Side-chain chemistry of a minibinder against the ExoU chaperone

This site on the ExoU chaperone of Pseudomonas poses a mixed chemical problem. Its strands present backbone groups that need hydrogen-bond partners, while hydrophobic side chains lie among charged ones. A binder must cover the nonpolar surface without stranding polar groups away from water.

Target sequence: MSVQHWLDQWGIQLPANNTETCHLQVADDPELVLEKVPGGWLMAMRLGRLPSPMLLGVQLQLLQANGPFSALAPVHVAADSAGDLVLWVEVQEGHVDVPTLNNWYAKLCQGHRHLSPLLEAVPDQPRPASGARLFV

Starting minibinder, 65 residues: HRRRVRRSRVGDMTIITIDEEDDGKKKRYIYLLPPDGKLVRARIAPADDPDVWSIRRRARRFFGL

Computed backbone of the complex, before any changes:
Amino acid sequence: MSVQHWLDQWGIQLPANNTETCHLQVADDPELVLEKVPGGWLMAMRLGRLPSPMLLGVQLQLLQANGPFSALAPVHVAADSAGDLVLWVEVQEGHVDVPTLNNWYAKLCQGHRHLSPLLEAVPDQPRPASGARLFV
Amino acid sequence: HRRRVRRSRVGDMTIITIDEEDDGKKKRYIYLLPPDGKLVRARIAPADDPDVWSIRRRARRFFGL
Repeated sequence: MSVQHWLDQWGIQLPANNTETCHLQVADDPELVLEKVPGGWLMAMRLGRLPSPMLLGVQLQLLQANGPFSALAPVHVAADSAGDLVLWVEVQEGHVDVPTLNNWYAKLCQGHRHLSPLLEAVPDQPRPASGARLFV
Repeated sequence: HRRRVRRSRVGDMTIITIDEEDDGKKKRYIYLLPPDGKLVRARIAPADDPDVWSIRRRARRFFGL
């Protein structure tokens, strides 16, 4: 099993059943979530919540990250109805080797590094009529 | 509840494994302490535990299903 072989480098033994989730953090990399699914695994990293209001440029970058020419492929970005974002990739058992899993892990980390700043605080500039906000 | 701590070494690597069980919920924490200090941490826990983030449990939310 390629995912188990990949985890052997850290001495992590995956459980035999499908009801458990593995959360892995390597040094200061983002936390990886590994979860068994029919036919393979999901590898995911939580990206954060969409800011409100969200700038058009942020929306376009998120859509471009899912494009067929994205450097992140086959990694995807998804959002739920509340705006919680996740980077993810599906691993089909028997079709992925350890070098490929290393590459996909690196792409998850790259995507997290590249996209996370877009979800942080609004740029530090005054906003007209933005409620009770005060200059500090 | 119940907690067991194990320590082992593989080469220069120290491995600490903590097994916990509380109300039938089993969790395992693994800490890999290499000599360069770049800690590796893992947690294995039930996916249906409300304290555990699970992408399978959230799949409907991401696709509106």

All structures and effects on binding are computed, and none has been measured. Initially, the binder's fourth strand pairs with the target backbone from T21 to A27, and the following loop and helix cover the surface around target E35 and V86. Residues belong to the binder unless assigned to the target.

In R41P+D48P, proline replaces R41, which pairs with target Q25, and loop residue D48, which has no steady contact. The variant behaves in prediction as a severely compromised binder relative to the start. No reliable pose emerges. Proline lacks an amide hydrogen and probably disrupts strand pairing, although either mutation could contribute.

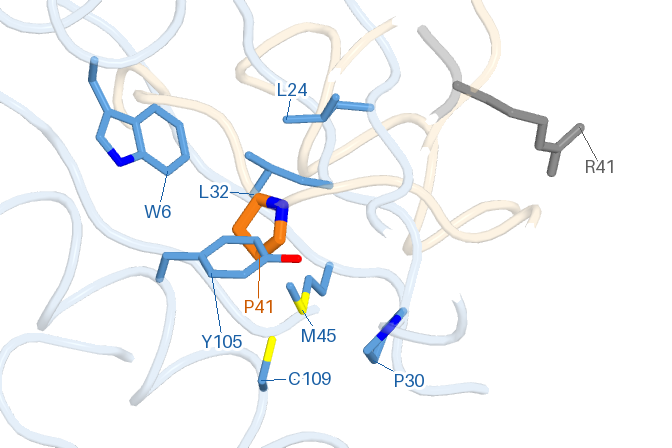
R41P is overlaid on the earlier pose near target L24, P30 and L32, with the old side chain gray, the new one orange and target residues blue. Only one of the repeated predictions is pictured each time, with dashes for its possible hydrogen bonds; the text counts only contacts that most of the models share.

L39R+I44K+F62V alters L39, paired with target A27; I44, against target P15, E20 and C22; and helix residue F62, over target A78, A79, D80 and V86. The predicted consequence is greatly weakened binding. The binder cannot be placed with confidence, plausibly because hydrophobic packing is lost at separate patches.

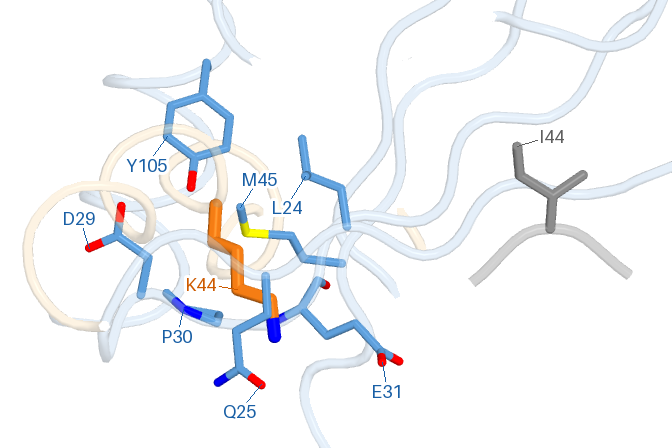
I44K is overlaid on the earlier pose near target L24, Q25 and E31.

K38R+A47P changes K38, which touches target A27, and loop residue A47, which bonds to the backbone of target T19 and rests against target E20. Predicted affinity decreases relative to the start. R38 keeps its contact, but P47 only grazes the target, and R56 loses its bond to target N18. Proline may distort this loop.

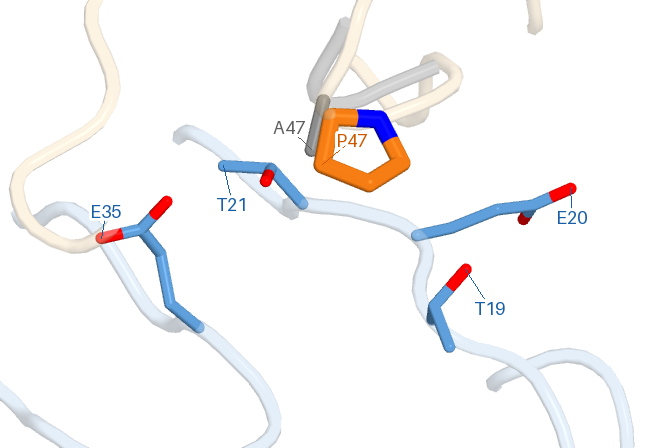
A47P is shown with target T19, E20 and T21.

A45N replaces a fourth-strand alanine paired with target T21. The variant is predicted to perform worse than the start. The pairing survives, but hydrogen bonds from W53 to target H23 and from R56 to target N18 disappear, suggesting that the larger side chain unsettles the neighboring loop and helix.

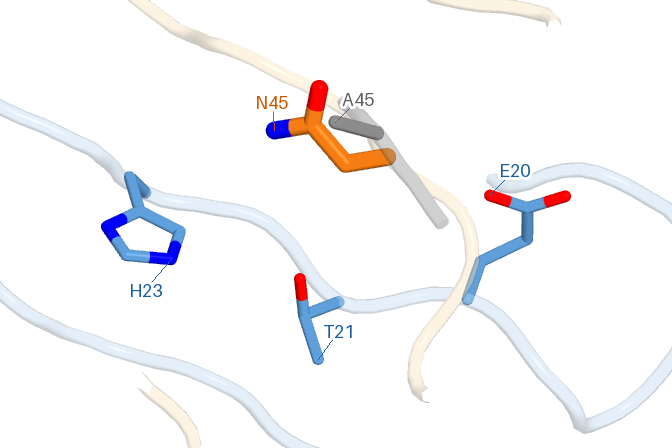
A45N is shown with target E20, T21 and H23.

R43L replaces a strand arginine that bonds to target H23 through both backbone and side chain. The computed binding call is a gain, making this the best design so far. L43 retains only the backbone bond, so the side-chain bond appears dispensable. No new contact explains the improvement.

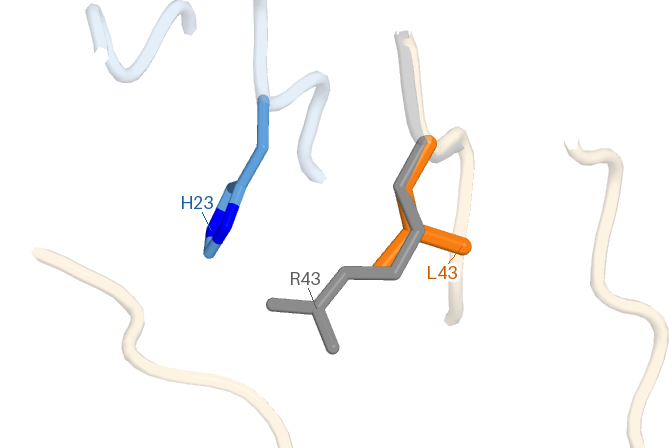
R43L is shown with target H23.

With L43 carried forward, R56Y+R57F alters the helix. R56 bonds to the backbones of target N18 and K36 and touches target E35 and V37, while R57 only brushes target E35. The variant is modelled as a compromised binder. Y56 reaches target L42 but lacks the bonds to target N18 and K36, a likely cost, and F57 remains peripheral.

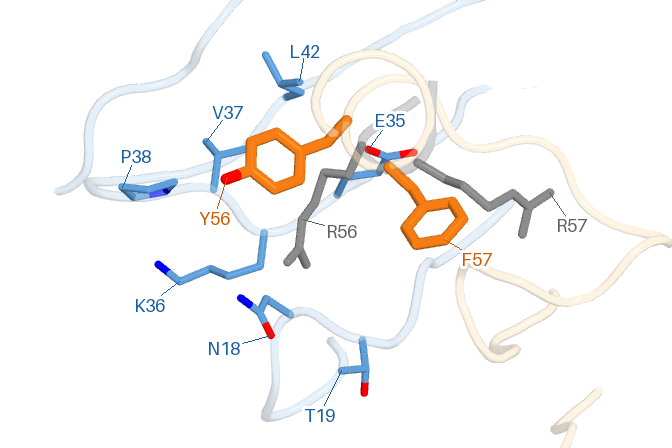
R56Y+R57F is shown with target N18, E35, K36 and V37.

A47L+I55E+R56M changes A47, beside target T19 and E20; R56, bonded to target N18 and K36; and helix residue I55, seated against target E35, L42, A44 and V86. The expected consequence is much weaker binding. The pose shifts, with L47 meeting target T21 and E35, M56 meeting target L42 and V86, and E55 disengaged. A carboxylate probably suits this largely nonpolar patch poorly, especially beside target E35.

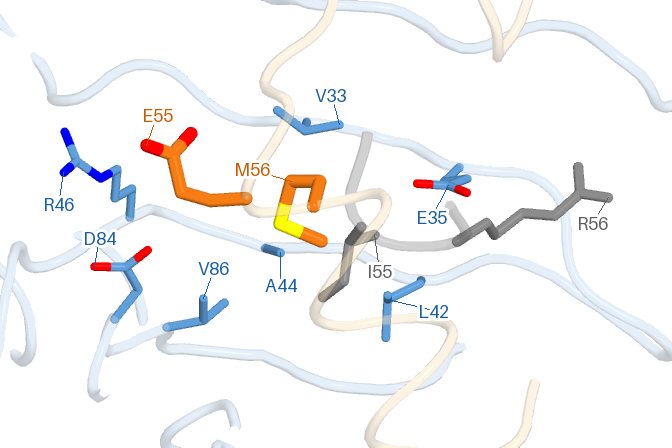
R56M+I55E is shown near target E35, L42 and V86, with the old binder overlaid on the new pose.

I44F+R56E+F62N replaces I44, against target E20 and C22; R56, beside target E35; and F62, on the patch around target A78. Predicted affinity falls far below that of the best design so far. There is no dependable pose to interpret, though repulsion between E56 and target E35 may contribute.

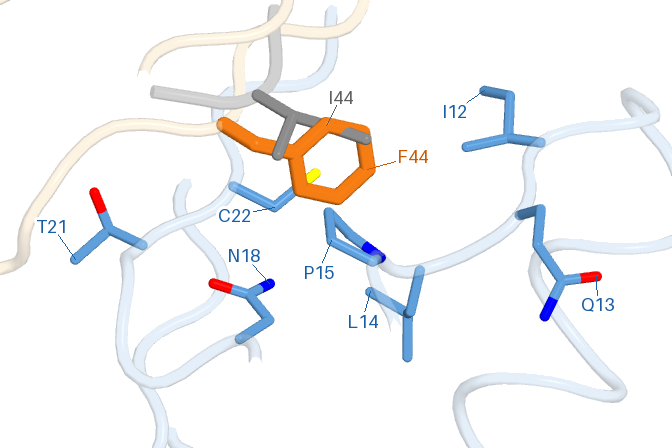
I44F is shown with target I12, L14, P15 and C22.

L43E+I44M+F62Y changes L43, paired with target H23, along with I44 and F62, which cover target C22 and A78 respectively. The variant is predicted to perform worse. E43 keeps the pairing, M44 touches target P15 and C22, and Y62 adds a bond to the backbone of target D84. These contacts leave the loss unexplained.

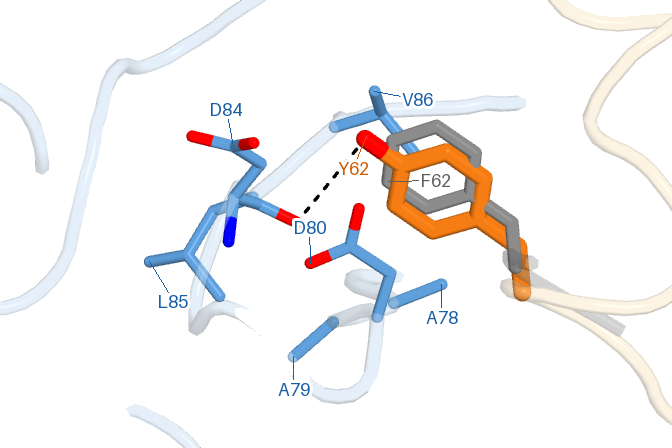
F62Y is shown with target A78, D80, D84 and V86.

W53F+R56E replaces loop residue W53, lying against target V33 and R46, and R56, which spans target N18, E35, K36 and V37. The computed call is a large loss. F53 preserves the tryptophan's contacts, whereas E56 scarcely reaches the target. Charge reversal beside target E35 is therefore the likelier cause.

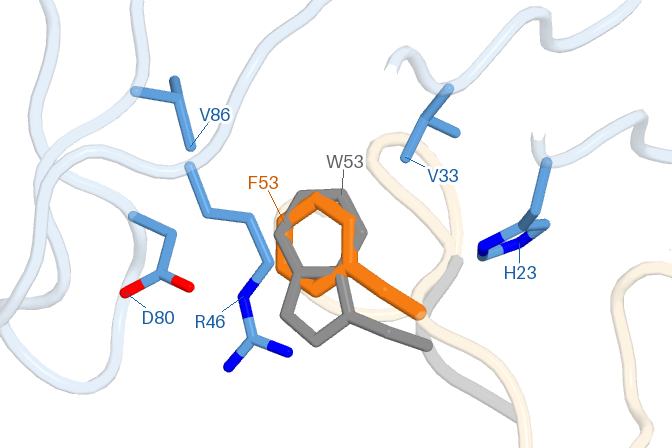
W53F is shown with target H23, V33, R46 and V86.

V40L+I44N+A47Q alters V40, against target W10 and V26; I44, against target E20 and C22; and A47, bonded to target T19. The variant behaves in prediction as a badly compromised binder. Its placement is uncertain. A polar amide at position 44 may forfeit hydrophobic packing, but crowding at the other positions is also possible.

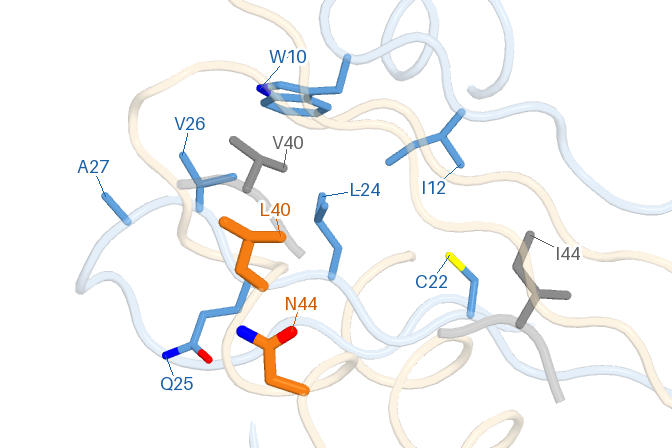
V40L+I44N is overlaid on the earlier pose near target W10, C22 and V26.

P34L+R58W changes a third-strand proline and a helix arginine, neither steadily touching the target in the best design so far. The predicted consequence is strengthened binding, and both mutations are carried forward. L34 meets target W10, while W58 covers target A78, A79, D80 and V86 and bonds to the backbone of target D84. Salt bridges also link R56 to target E35 and R61 to target D80. Added nonpolar burial probably helps, though neither mutation can be credited alone.

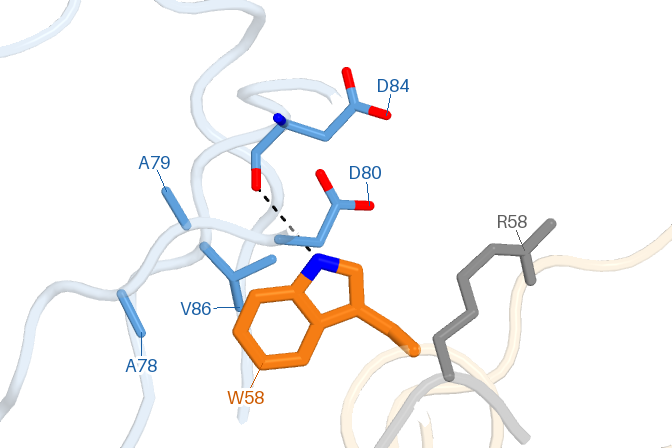
R58W is shown with target A78, A79, D80, D84 and V86.

I55R replaces the isoleucine now lodged among target V33, E35, L42 and A44. Predicted affinity decreases sharply. R55 finds no lasting contact, and S54 loses its bond to target E35. Together with the E55 variant, this suggests that the patch accommodates neither charge.

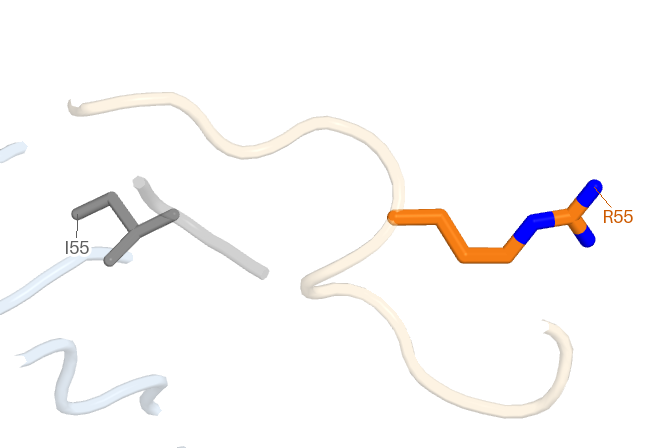
I55R is shown with the old binder overlaid on the new pose and no target residue close enough to draw.

R61Y replaces the helix arginine that forms a salt bridge with target D80. The variant is predicted to perform on par with the best design so far, which is retained. Y61 makes no steady contact, and W58 switches its hydrogen bond from target D84 to target D80. The salt bridge seems to contribute little or to be readily compensated.

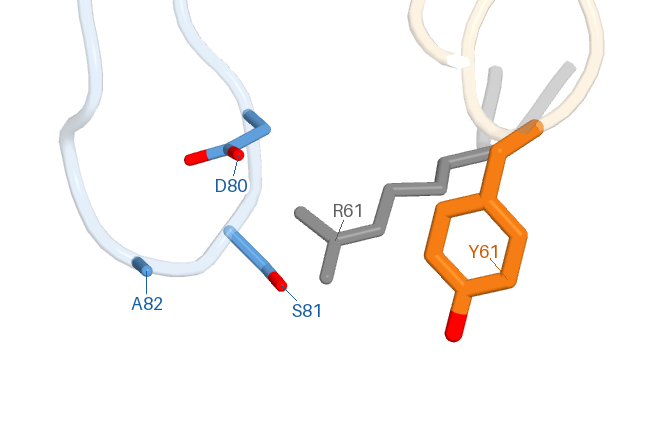
R61Y is shown with target D80, S81 and A82.

R41S+A47T changes residues whose backbones bond to target Q25 and T19 respectively. The computed call is essentially no change, and neither mutation is kept. Both bonds persist, and T47 adds another to target T19, while R56 loses its salt bridge. Unlike proline, serine and threonine retain the amide hydrogen, which may explain the tolerance.

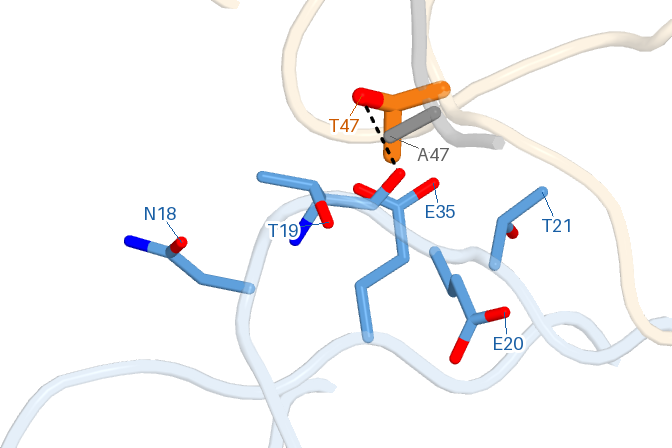
A47T is shown with target T19, E20 and T21.

D19E+L43I+I55F alters second-strand D19, which has no stable contact; L43, paired with target H23; and I55, against target V33, E35, L42 and A44. The variant is modelled as a compromised binder. E19 stays unengaged, I43 keeps the pairing, and F55 exchanges target V33 for target V86 and W88. The contacts reveal no clear cause.

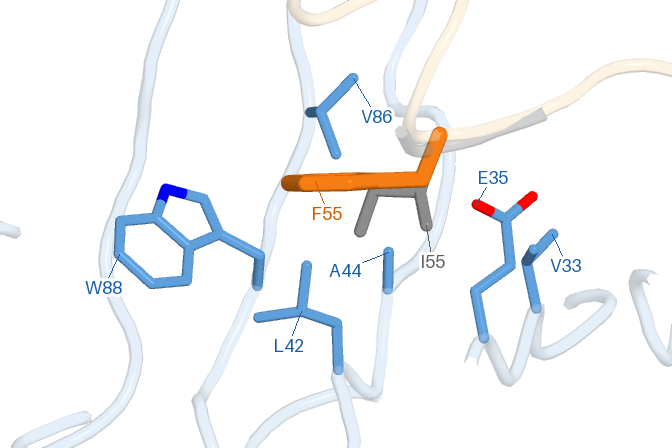
I55F is shown with target L42, A44, V86 and W88.

L32T+I55F+F62N changes third-strand L32, on target W10; I55, in the patch around target L42; and F62, now touching only target A79 and D80. The predicted consequence is strengthened binding, and all three mutations are carried forward. T32 adds a bond to the backbone of target W10, F55 reaches target V86 and W88, and N62 touches target D80. Credit cannot be divided, but W58 may have made an aromatic ring at position 62 redundant.

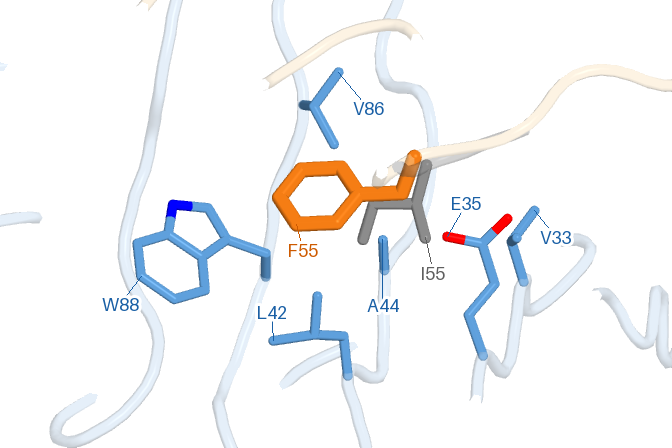
I55F is shown with target V33, E35, V86 and W88.

T32L+V40N+R56Y replaces T32, bonded to target W10; V40, against target W10 and V26; and R56, bonded to target K36. Predicted affinity decreases. The side-chain bonds at positions 32 and 56 vanish, and N40 leaves target W10 while bonding to the backbone of target A27. M13 and I15 also lose contact, so looser packing around target W10 may share responsibility.

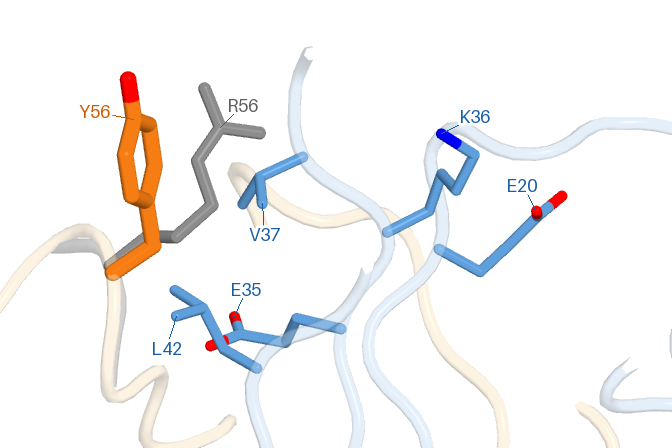
R56Y is shown with target E35, K36, V37 and L42.

I44F+F55I changes I44, against target L14, P15, T19 and C22, and F55, against target L42, A44, V86 and W88. The variant is expected to perform on par with the best design so far and is not adopted. F44 gains target I12 in place of target T19, and I55 resumes its earlier contacts. Both sites may accept either hydrophobic residue, or opposing effects may cancel.

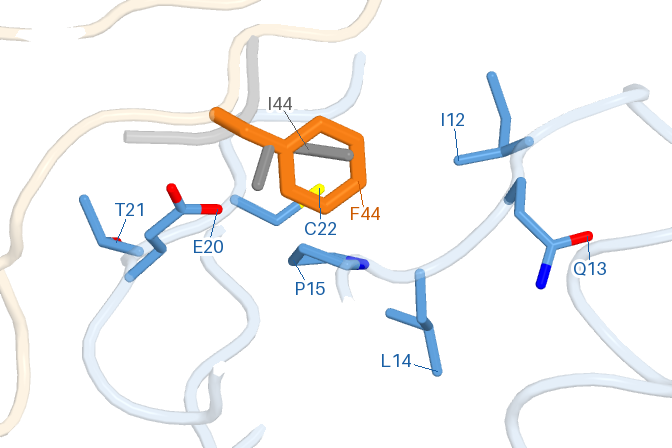
I44F is shown with target I12, L14, P15 and C22.

The best design overall carries L32T+P34L+R43L+I55F+R58W+F62N. Its interface is modelled with confidence, and it is predicted to bind far better than the start.

Final sequence: HRRRVRRSRVGDMTIITIDEEDDGKKKRYIYTLLPDGKLVRALIAPADDPDVWSFRRWARRNFGL

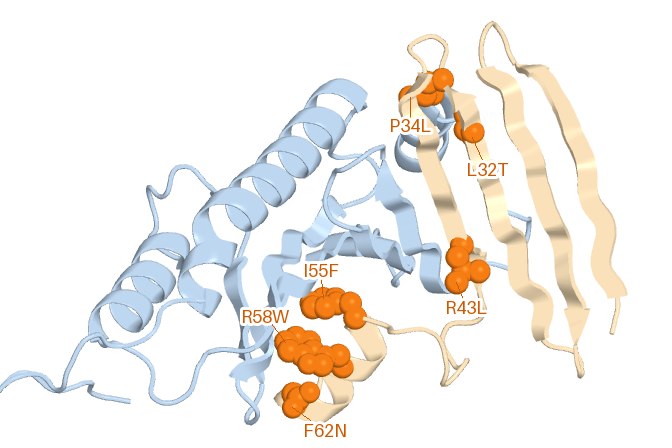
The final complex is shown with the target pale blue, the binder pale orange and side chains that differ from the start as orange spheres.

The predictions favor a binder whose positions 39, 41, 43 and 45 pair with the target backbone. Along this strand, leucine is preferred to arginine at 43 and alanine to asparagine at 45, while hydrophobic residues at 40 and 44 cover target V26 and C22. Threonine at 32 and leucine at 34, each introduced alongside other mutations, supply a hydrogen bond and packing at target W10.

In the loop and helix, the favored design has an aromatic residue at 53, isoleucine or phenylalanine at 55, arginine at 56 beside target E35, and tryptophan at 58 over target A78 and A79. With W58 present, positions 61 and 62 appear more permissive. The predictions argue most directly against charge at 55. On the less certain evidence of combined mutations, they also discourage proline at 41 or 47, polar residues at 40 or 44, and replacement of R56.